The target was small ubiquitin-related modifier (SUMO) from Lophotrochozoa.

Target sequence (residues cited without a prefix): MTDKETKDVKPNTDHVNLRVSNQDGSSVTFKIKKHASLKKLMNAYCAREGIDMNAVKFRFDGVPLNPEDTAADLNMEDDDTIDVFQNQTGGGLVEAC

Starting antibody Fv (heavy chain H: and light chain L:, each numbered sequentially): VH: QVQLTESGPGLVAPSQSLSITCTVSGFSHTANLLHWVRQPPGKGLEWLVVIWYKDRDYYNSALKSRLSISKDNSKSQVFLKMNSLQTDDTAMYYCARPGSKNYWGQGTTLTVSS VL: DIELTQSPATLSVTPGDSVSLSCRASQSAFYNIHWYQQKSHESPRLLIKYANERASGIPSRFSGSGSGTDFTLSINSVETEDFGMYFCQQRFNGQSTFGGGTKLEIK

Here is the predicted structure of the unmutated complex.
């Protein structure tokens, strides 16, 4: 999976474009197969951003995502947003929590 | 393309049980990520419950003992059930799917009266 | 659960005024605060998602700001169609709450 649409051209509706947004409001869009595990998207986001997977949590509609969840199981649509939050509290690294 | 439509009994006596139905179209998994929200006349919105993927339901803690949610995917329906109705359960009841695309039904009124 | 406190309860203004509505969370809601408008006899209408992102079709006079515990909905140059109720909502850890609402009414 990549964050660019040009490499993953599919002619049908079995894909979805999902945004991943951090606490600062910046976002990255991924095109994924609806039936693919969201673990791949989570890993790709963390690798792109240089973030440790264990340092963050991913949520959709306020509910923590399991890595085994799929976009199809959750009825995700184009431009739906997955939120990523840091686990840290206090100090200068996290604006909330 | 997504549509949510609530239906219910309208008027119910105190102490009885309620079942309100949300009929859903336009989603591949009818019941996932659907919320119920109510609004008593002249008052604010009160979140009740969400049905989540693989039946991971989350409930308003104050009402949890009286609420349950279930689904029938073959009919594209989600059911809100509430026991031990009281007059202060009188409200407009909405089903909704919040998120980047915001889907709400038009609501159905429940009146609890003798 | 995260409680949301909206203030003021009522805001009386003349069309053309600019206003700010407050939503305060009892603990951090990060940016997962959403603002809704509700007119009489209508379902809520999403205005702002994720604290500061305008929903599709919402006029640019609506804007949101804040993160953590303090959030603001701003309406620049209120129009007559803007009068009604405004609610903030948080969704976190499977739970959700709405604020008590702010009524925007004509002075």
């Amino acid at each position: 999976m990549t964050d660019k649409e040009t490499k993953d051209v599919k002619p049908n509706t079995d894909h979805v474009n999902l945004r991943v947004s951090n606490q600062d409001g910046s976002s990255v869009t991924f095109k994924i197969k609806k039936h693919a595990s969201l673990k791949k998207l989570m890993n790709a986001y963390c690798a792109r951003e240089g973030i440790d997977m264990n340092a963050v949590k991913f949520r959709f509609d306020g509910v923590p995502l399991n890595p085994e969840d799929t976009a199809a199981d959750l009825n995700m649509e184009d431009d739906d947003t997955i939120d990523v939050f840091q686990n840290q509290t206090g100090g200068g690294l996290v604006e909330a929590c | 393309q997504v549509q949510l439509t609530e239906s219910g009994p309208g008027l119910v006596a105190p102490s009885q049980s309620l079942s309100i139905t949300c009929t859903v179209s336009g989603f591949s998994h009818t019941a996932n990520l659907l919320h119920w929200v109510r609004q008593p006349p002249g008052k604010g919105l009160e979140w009740l419950v969400v049905i989540w993927y693989k039946d991971r339901d989350y409930y308003n803690s104050a009402l949890k003992s009286r609420l349950s949610i279930s689904k029938d995917n073959s009919k594209s329906q989600v059911f809100l059930k509430m026991n031990s109705l009281q007059t202060d359960d009188t409200a407009m009841y909405y089903c909704a799917r919040p998120g980047s695309k915001n889907y709400w039904g038009q609501g159905t009124t429940l009146t609890v009266s003798s | 659960d995260i409680e949301l406190t909206q203030s003021p309860a009522t805001l009386s203004v003349t069309p053309g005024d600019s206003v700010s509505l407050s939503c305060r969370a009892s603990q951090s809601a990060f940016y997962n605060i959403h603002w809704y408008q509700q007119k009489s006899h209508e379902s809520p209408r999403l205005l702002i998602k994720y604290a500061n992102e305008r929903a599709s079709g919402i006029p640019s006079r609506f804007s949101g700001s804040g993160s953590g515990t303090d959030f603001t909905l701003s309406i620049n140059s209120v129009e007559t169609e803007d009068f009604g109720m405004y609610f903030c909502q948080q969704r976190f850890n499977g739970q959700s709450t709405f604020g008590g609402g702010t009524k925007l009414e004509i002075k």

Every structure and outcome here came from computational prediction, and none was measured in a laboratory.

## Mutant 1

W to N at position H:52, compared with the starting design, was predicted to enhance affinity. In CDR-H2, the tryptophan had lain against the target's hydrophobic F60, V63 and L74, whereas asparagine reached only V63. H:N32 picked up L74, but the H:R97 salt bridge to D80 and the L:N93 backbone hydrogen bond to G62 disappeared. These contacts did not explain the gain, though removing the bulky ring may have let neighboring loops settle. This mutant became the current lead.

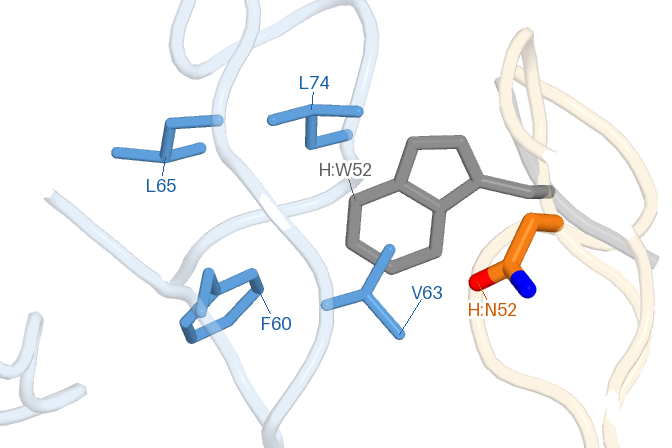
W to N at H:52 beside F60, V63, L65 and L74, with the old side chain gray, the new one orange and target residues blue. The close-ups each come from a single predicted structure, whose polar contacts are dashed; some don't hold up in repeat predictions, and the text doesn't count them.

## Mutant 2

With D to S at position H:55, modelled binding was on par with the current lead. This CDR-H2 aspartate had rested on V63, which serine only grazed. H:K54 lost a salt bridge to D69, while the H:T30 backbone gained a hydrogen bond to N75. The carboxylate seemed dispensable beside a nonpolar valine, and the lead was unchanged.

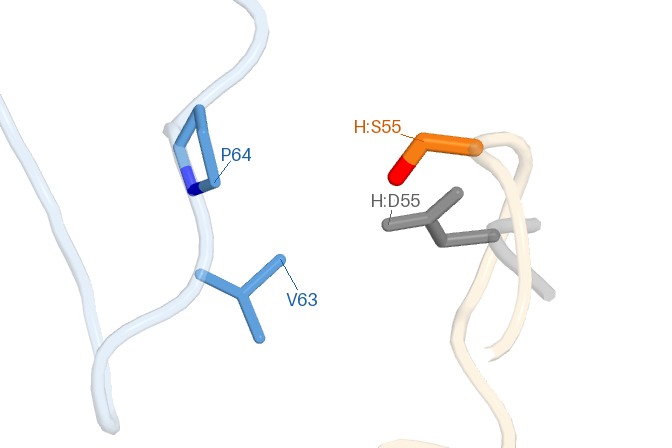
D to S at H:55, with target V63 and P64.

## Mutant 3

Placing N to D at position H:32 in the current lead appeared strongly unfavorable to predicted binding. The CDR-H1 asparagine had packed against L74; aspartate merely brushed D73, and the H:H29 backbone let go of N75. The shapes are nearly identical, but aspartate trades a hydrogen bond donor for a negative charge, probably a poor exchange beside D73. New L:Y31 hydrogen bonds to S21 and D83 did not compensate, and the mutation was dropped.

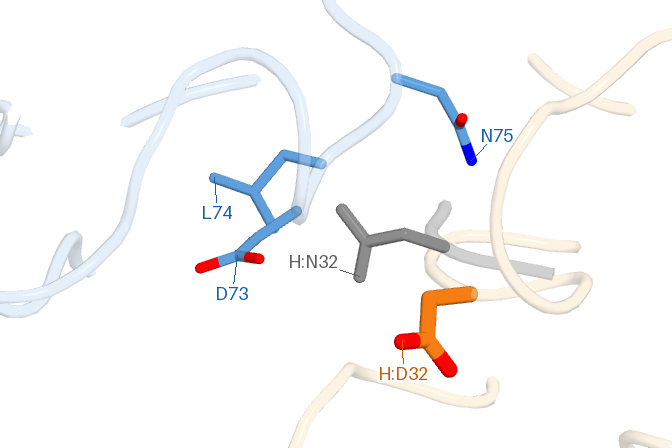
N to D at H:32, with target D73, L74 and N75.

## Mutant 4

Y to R at position H:58 was predicted to reduce affinity sharply relative to the current lead. The CDR-H2 tyrosine had covered V63, but arginine found no lasting partner, and H:N52 lost V63 too. Even on an acidic target face, this particular spot was nonpolar and presumably suited a ring better than a flexible cation. Tyrosine stayed.

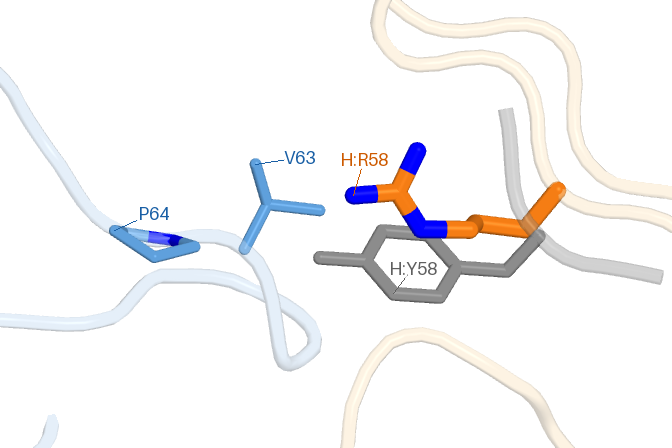
Y to R at H:58, with target V63 and P64.

## Mutant 5

Combining N to L at position H:32, Y to F at position L:31 and R to K at position L:91 gave much looser modelled binding than the current lead. The conservative light-chain mutations kept their contacts: phenylalanine still lay on D24 and G25, and lysine still formed the salt bridge with D61. Leucine at H:32, however, lost L74 and only skimmed D73 and N75, while the H:S28 and H:H29 backbones released N75. That cast suspicion on H:32, where asparagine's fit might matter beyond charge, but no mutation was isolated. None was kept.

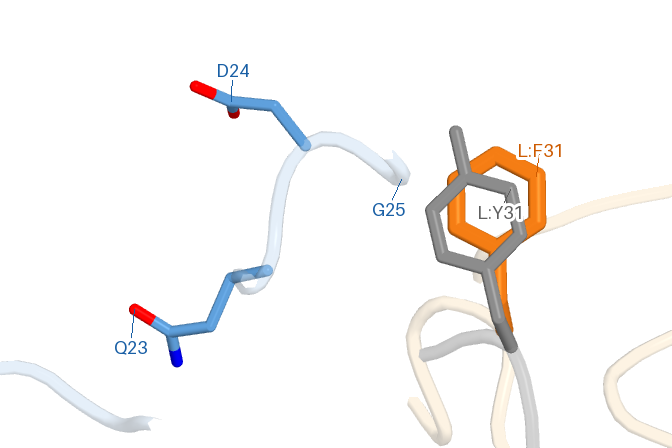
Y to F at L:31, with target Q23, D24 and G25.

## Mutant 6

Y to N at position H:103, introduced into the current lead, seemed unfavorable to computed binding. At the end of CDR-H3, tyrosine had both packed against E77 and hydrogen bonded to it. Asparagine, probably too short, made no consistent contact. The pose shifted, and H:F27, H:S28 and H:H29 lost contacts with N75 or D73, suggesting that the tyrosine helped position the whole heavy chain. It was retained.

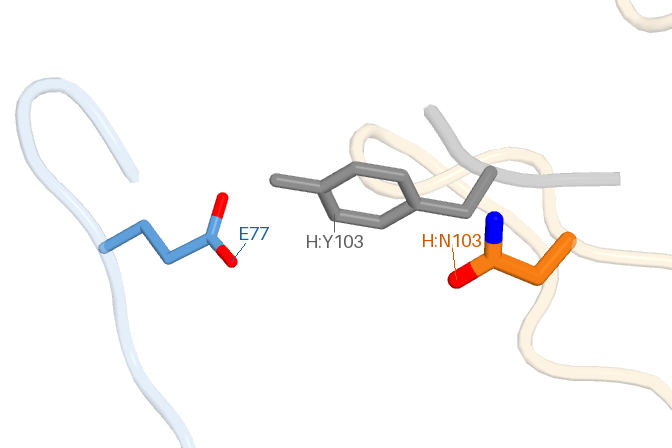
Y to N at H:103, with target E77.

## Mutant 7

Compared with the current lead, Y to R at position H:53 was predicted to preserve affinity. This CDR-H2 tyrosine had leaned on D69, D73 and L74. Arginine formed salt bridges with both aspartates but gave up L74, and H:H29 lost its hold on D73 and N75. Salt bridges must pay for displacing water from the charges, which may be why complementary chemistry brought no net gain. The lead stood.

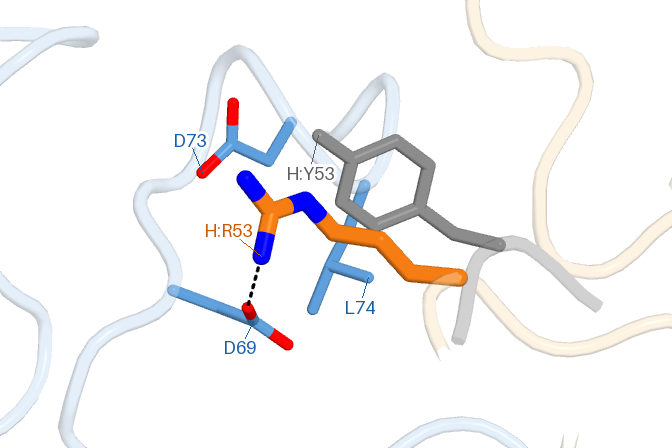
Y to R at H:53, with target D69, D73 and L74.

## Mutant 8

G to N at position L:94 left the binder looser than the current lead in the prediction. In CDR-L3, asparagine kept glycine's backbone hydrogen bond with G62 and added a hydrogen bond to R59. Across the interface, though, H:N52 lost V63, H:L33 lost D61 and H:H29 lost D73. A polar side chain of this size may have crowded the loop around G62 and V63. The mutation was set aside.

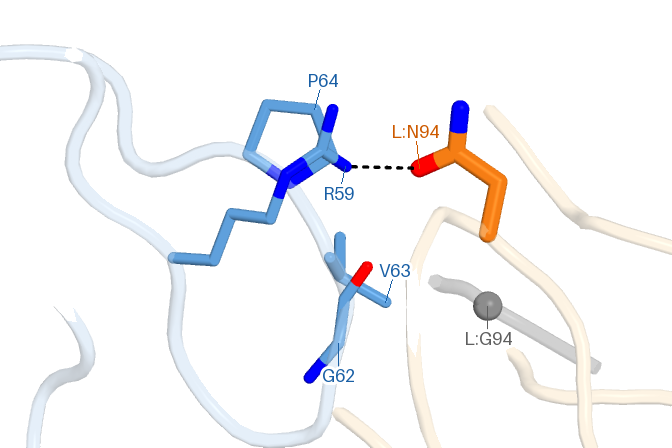
G to N at L:94, with target R59, G62, V63 and P64.

## Mutant 9

In the current lead, D to V at position H:55 appeared inconsequential for predicted binding. Valine made only glancing contact with V63 and P64, where aspartate had packed on V63. With acidic, small polar and hydrophobic residues all faring alike, this position probably sat too far out to contribute much. Aspartate remained.

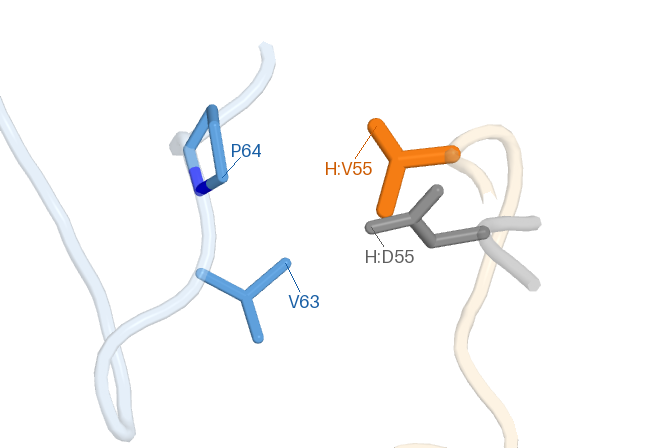
D to V at H:55, with target V63 and P64.

## Mutant 10

G to A at position L:94 was predicted to enhance affinity over the current lead. Alanine preserved the backbone hydrogen bond with G62 and set its methyl group against V63. Elsewhere, H:N32 gained a hydrogen bond to the D73 backbone, while H:Y53 slipped off D69. Taken with the asparagine result, this suggested room for a small nonpolar group, which might also stiffen the loop. The mutant became the current lead.

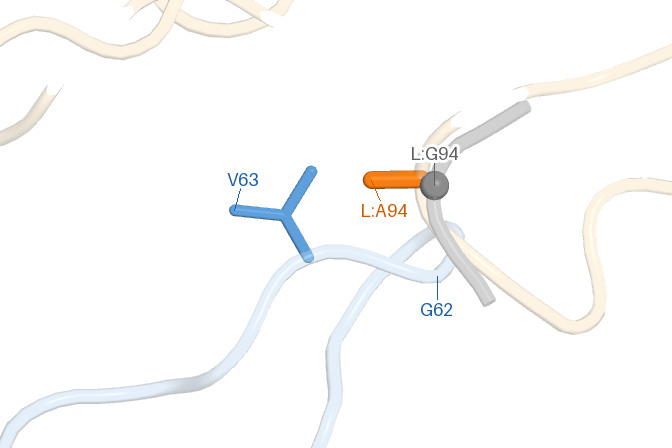
G to A at L:94, with target G62 and V63.

## Mutant 11

With G to S at position H:99, expected binding matched that of the current lead. The CDR-H3 glycine had scarcely reached D80, and serine just brushed F60 and D80 without forming a hydrogen bond. The side chain apparently fitted but found little to do, so the lead kept glycine.

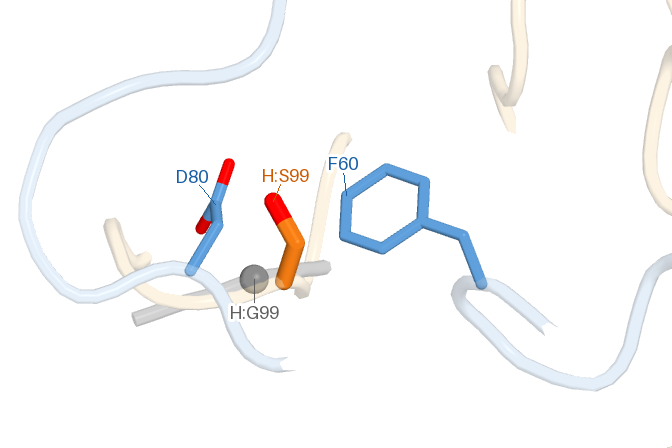
G to S at H:99, with target F60 and D80.

## Mutant 12

H to L at position H:29 in the current lead seemed highly unfavorable to modelled binding. Histidine had packed on D73 and used its backbone to hydrogen bond with N75; leucine held no stable contact. H:N32 and H:R97 also lost hydrogen bonds to the backbone of D73 and L74, respectively. Since mutant 7 had shed the H:H29 contacts without penalty, the likelier cause was a wider disturbance of CDR-H1 and its neighbors. Histidine was kept.

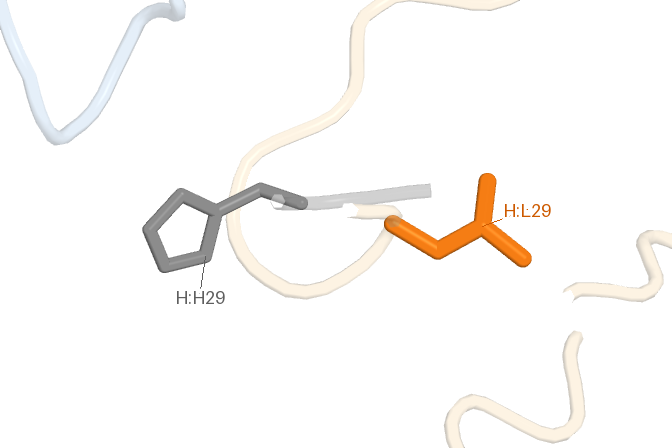
H to L at H:29, with the old binder laid onto the new pose and no target residue close enough to draw.

## Mutant 13

Together, Y to H at position H:53, G to S at position H:99 and F to Y at position L:30 were predicted to enhance affinity relative to the current lead. H:Y53 had by then no persistent contact, whereas histidine packed against D69 and D73. In CDR-L1, phenylalanine had touched Q23 and F85; tyrosine left F85 but added a hydrogen bond to Q23. H:T30 took over from H:H29 in holding D73 and N75.

The serine again only grazed F60 and D80 and had been neutral alone, so the other two mutations were likelier contributors, though neither was isolated. All three entered the current lead.

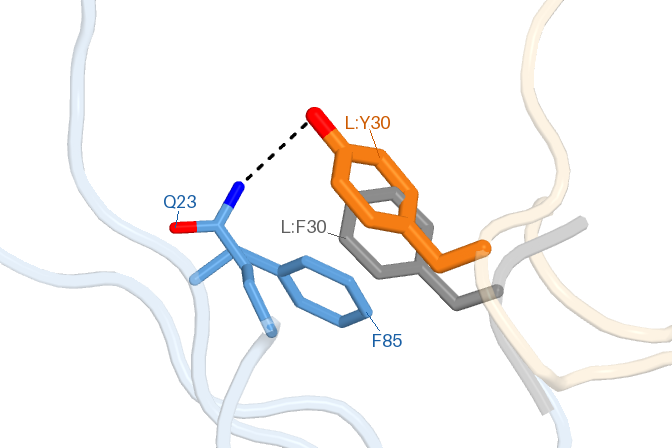
F to Y at L:30, with target Q23 and F85.

## Mutant 14

K to N at position H:101 gave computed binding level with the current lead. The CDR-H3 lysine had packed against E77 without a salt bridge. Asparagine hydrogen bonded to E77 instead, while H:T30 lost its bond to the D73 backbone. It looked like an even trade, and lysine stayed.

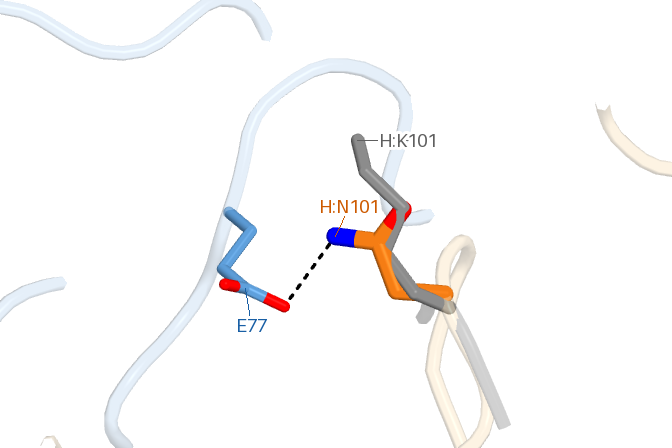
K to N at H:101, with target E77.

## Mutant 15

Placed together in the current lead, T to Q at position H:30, A to Q at position H:31 and R to Q at position H:97 appeared very unfavorable to predicted binding. H:T30 had hydrogen bonded to D73 and N75, but glutamine merely packed on D73. H:A31 had been marginally in touch with N75, and H:R97 had bonded to the backbone of L74 and N75; neither replacement kept a steady contact. H:N32 lost its bond to D73, and H:H35 its bond to D61. Dismantling this network plausibly outweighed a new salt bridge from H:K101 to E77, although the blame could not be apportioned. None was carried forward.

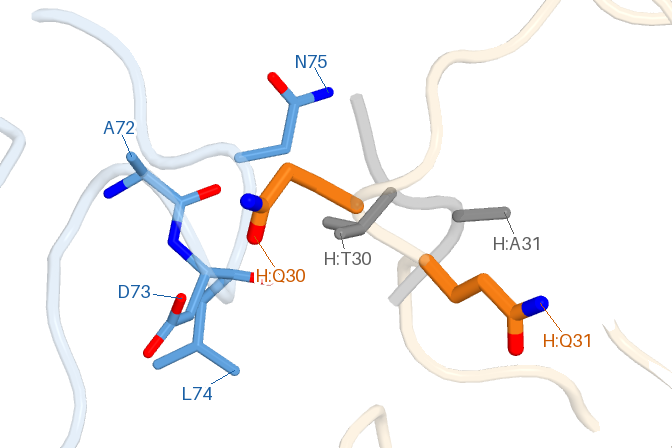
T to Q at H:30 and A to Q at H:31, with target A72, D73, L74 and N75.

## The final design and the target's preferences

Mutant 13 was the best overall, with a confidently modelled interface and much stronger predicted binding than the start. It carried H:N52, H:H53, H:S99, L:Y30 and L:A94.

Final sequence: VH: QVQLTESGPGLVAPSQSLSITCTVSGFSHTANLLHWVRQPPGKGLEWLVVINHKDRDYYNSALKSRLSISKDNSKSQVFLKMNSLQTDDTAMYYCARPSSKNYWGQGTTLTVSS VL: DIELTQSPATLSVTPGDSVSLSCRASQSAYYNIHWYQQKSHESPRLLIKYANERASGIPSRFSGSGSGTDFTLSINSVETEDFGMYFCQQRFNAQSTFGGGTKLEIK

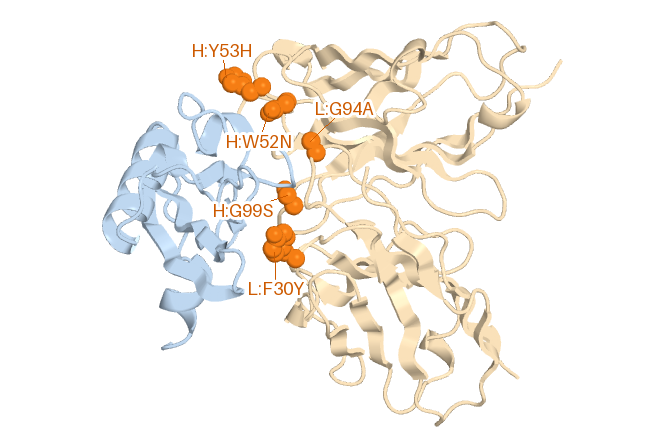
The final complex, with the target pale blue, the binder pale orange and side chains that differ from the start as orange spheres.

The predictions favored a polar grip on the target's D73 to N75 stretch, largely on its backbone, through H:T30, H:N32 and H:R97, with histidine retained at H:29. Around V63 and P64 they favored an aromatic ring at H:58, a methyl group at L:94 and asparagine over tryptophan at H:52. E77 was best met by the long reach of H:Y103. Histidine at H:53 and tyrosine at L:30 were favored only as part of a combination.

The final model also paired H:R56 with D69, H:H35 and L:R91 with D61, and L:E53 with R19, and laid H:L33 on F60 and L74, though none of these was tested alone. H:55, H:99 and H:101 tolerated the substitutions tried. The predictions argued against an acid at H:32, leucine at H:29, arginine at H:58, and asparagine at H:103 or L:94. Extra salt bridges or hydrogen bonds did not by themselves improve predicted binding, and the largest losses all came with disturbed contacts along D73 to N75.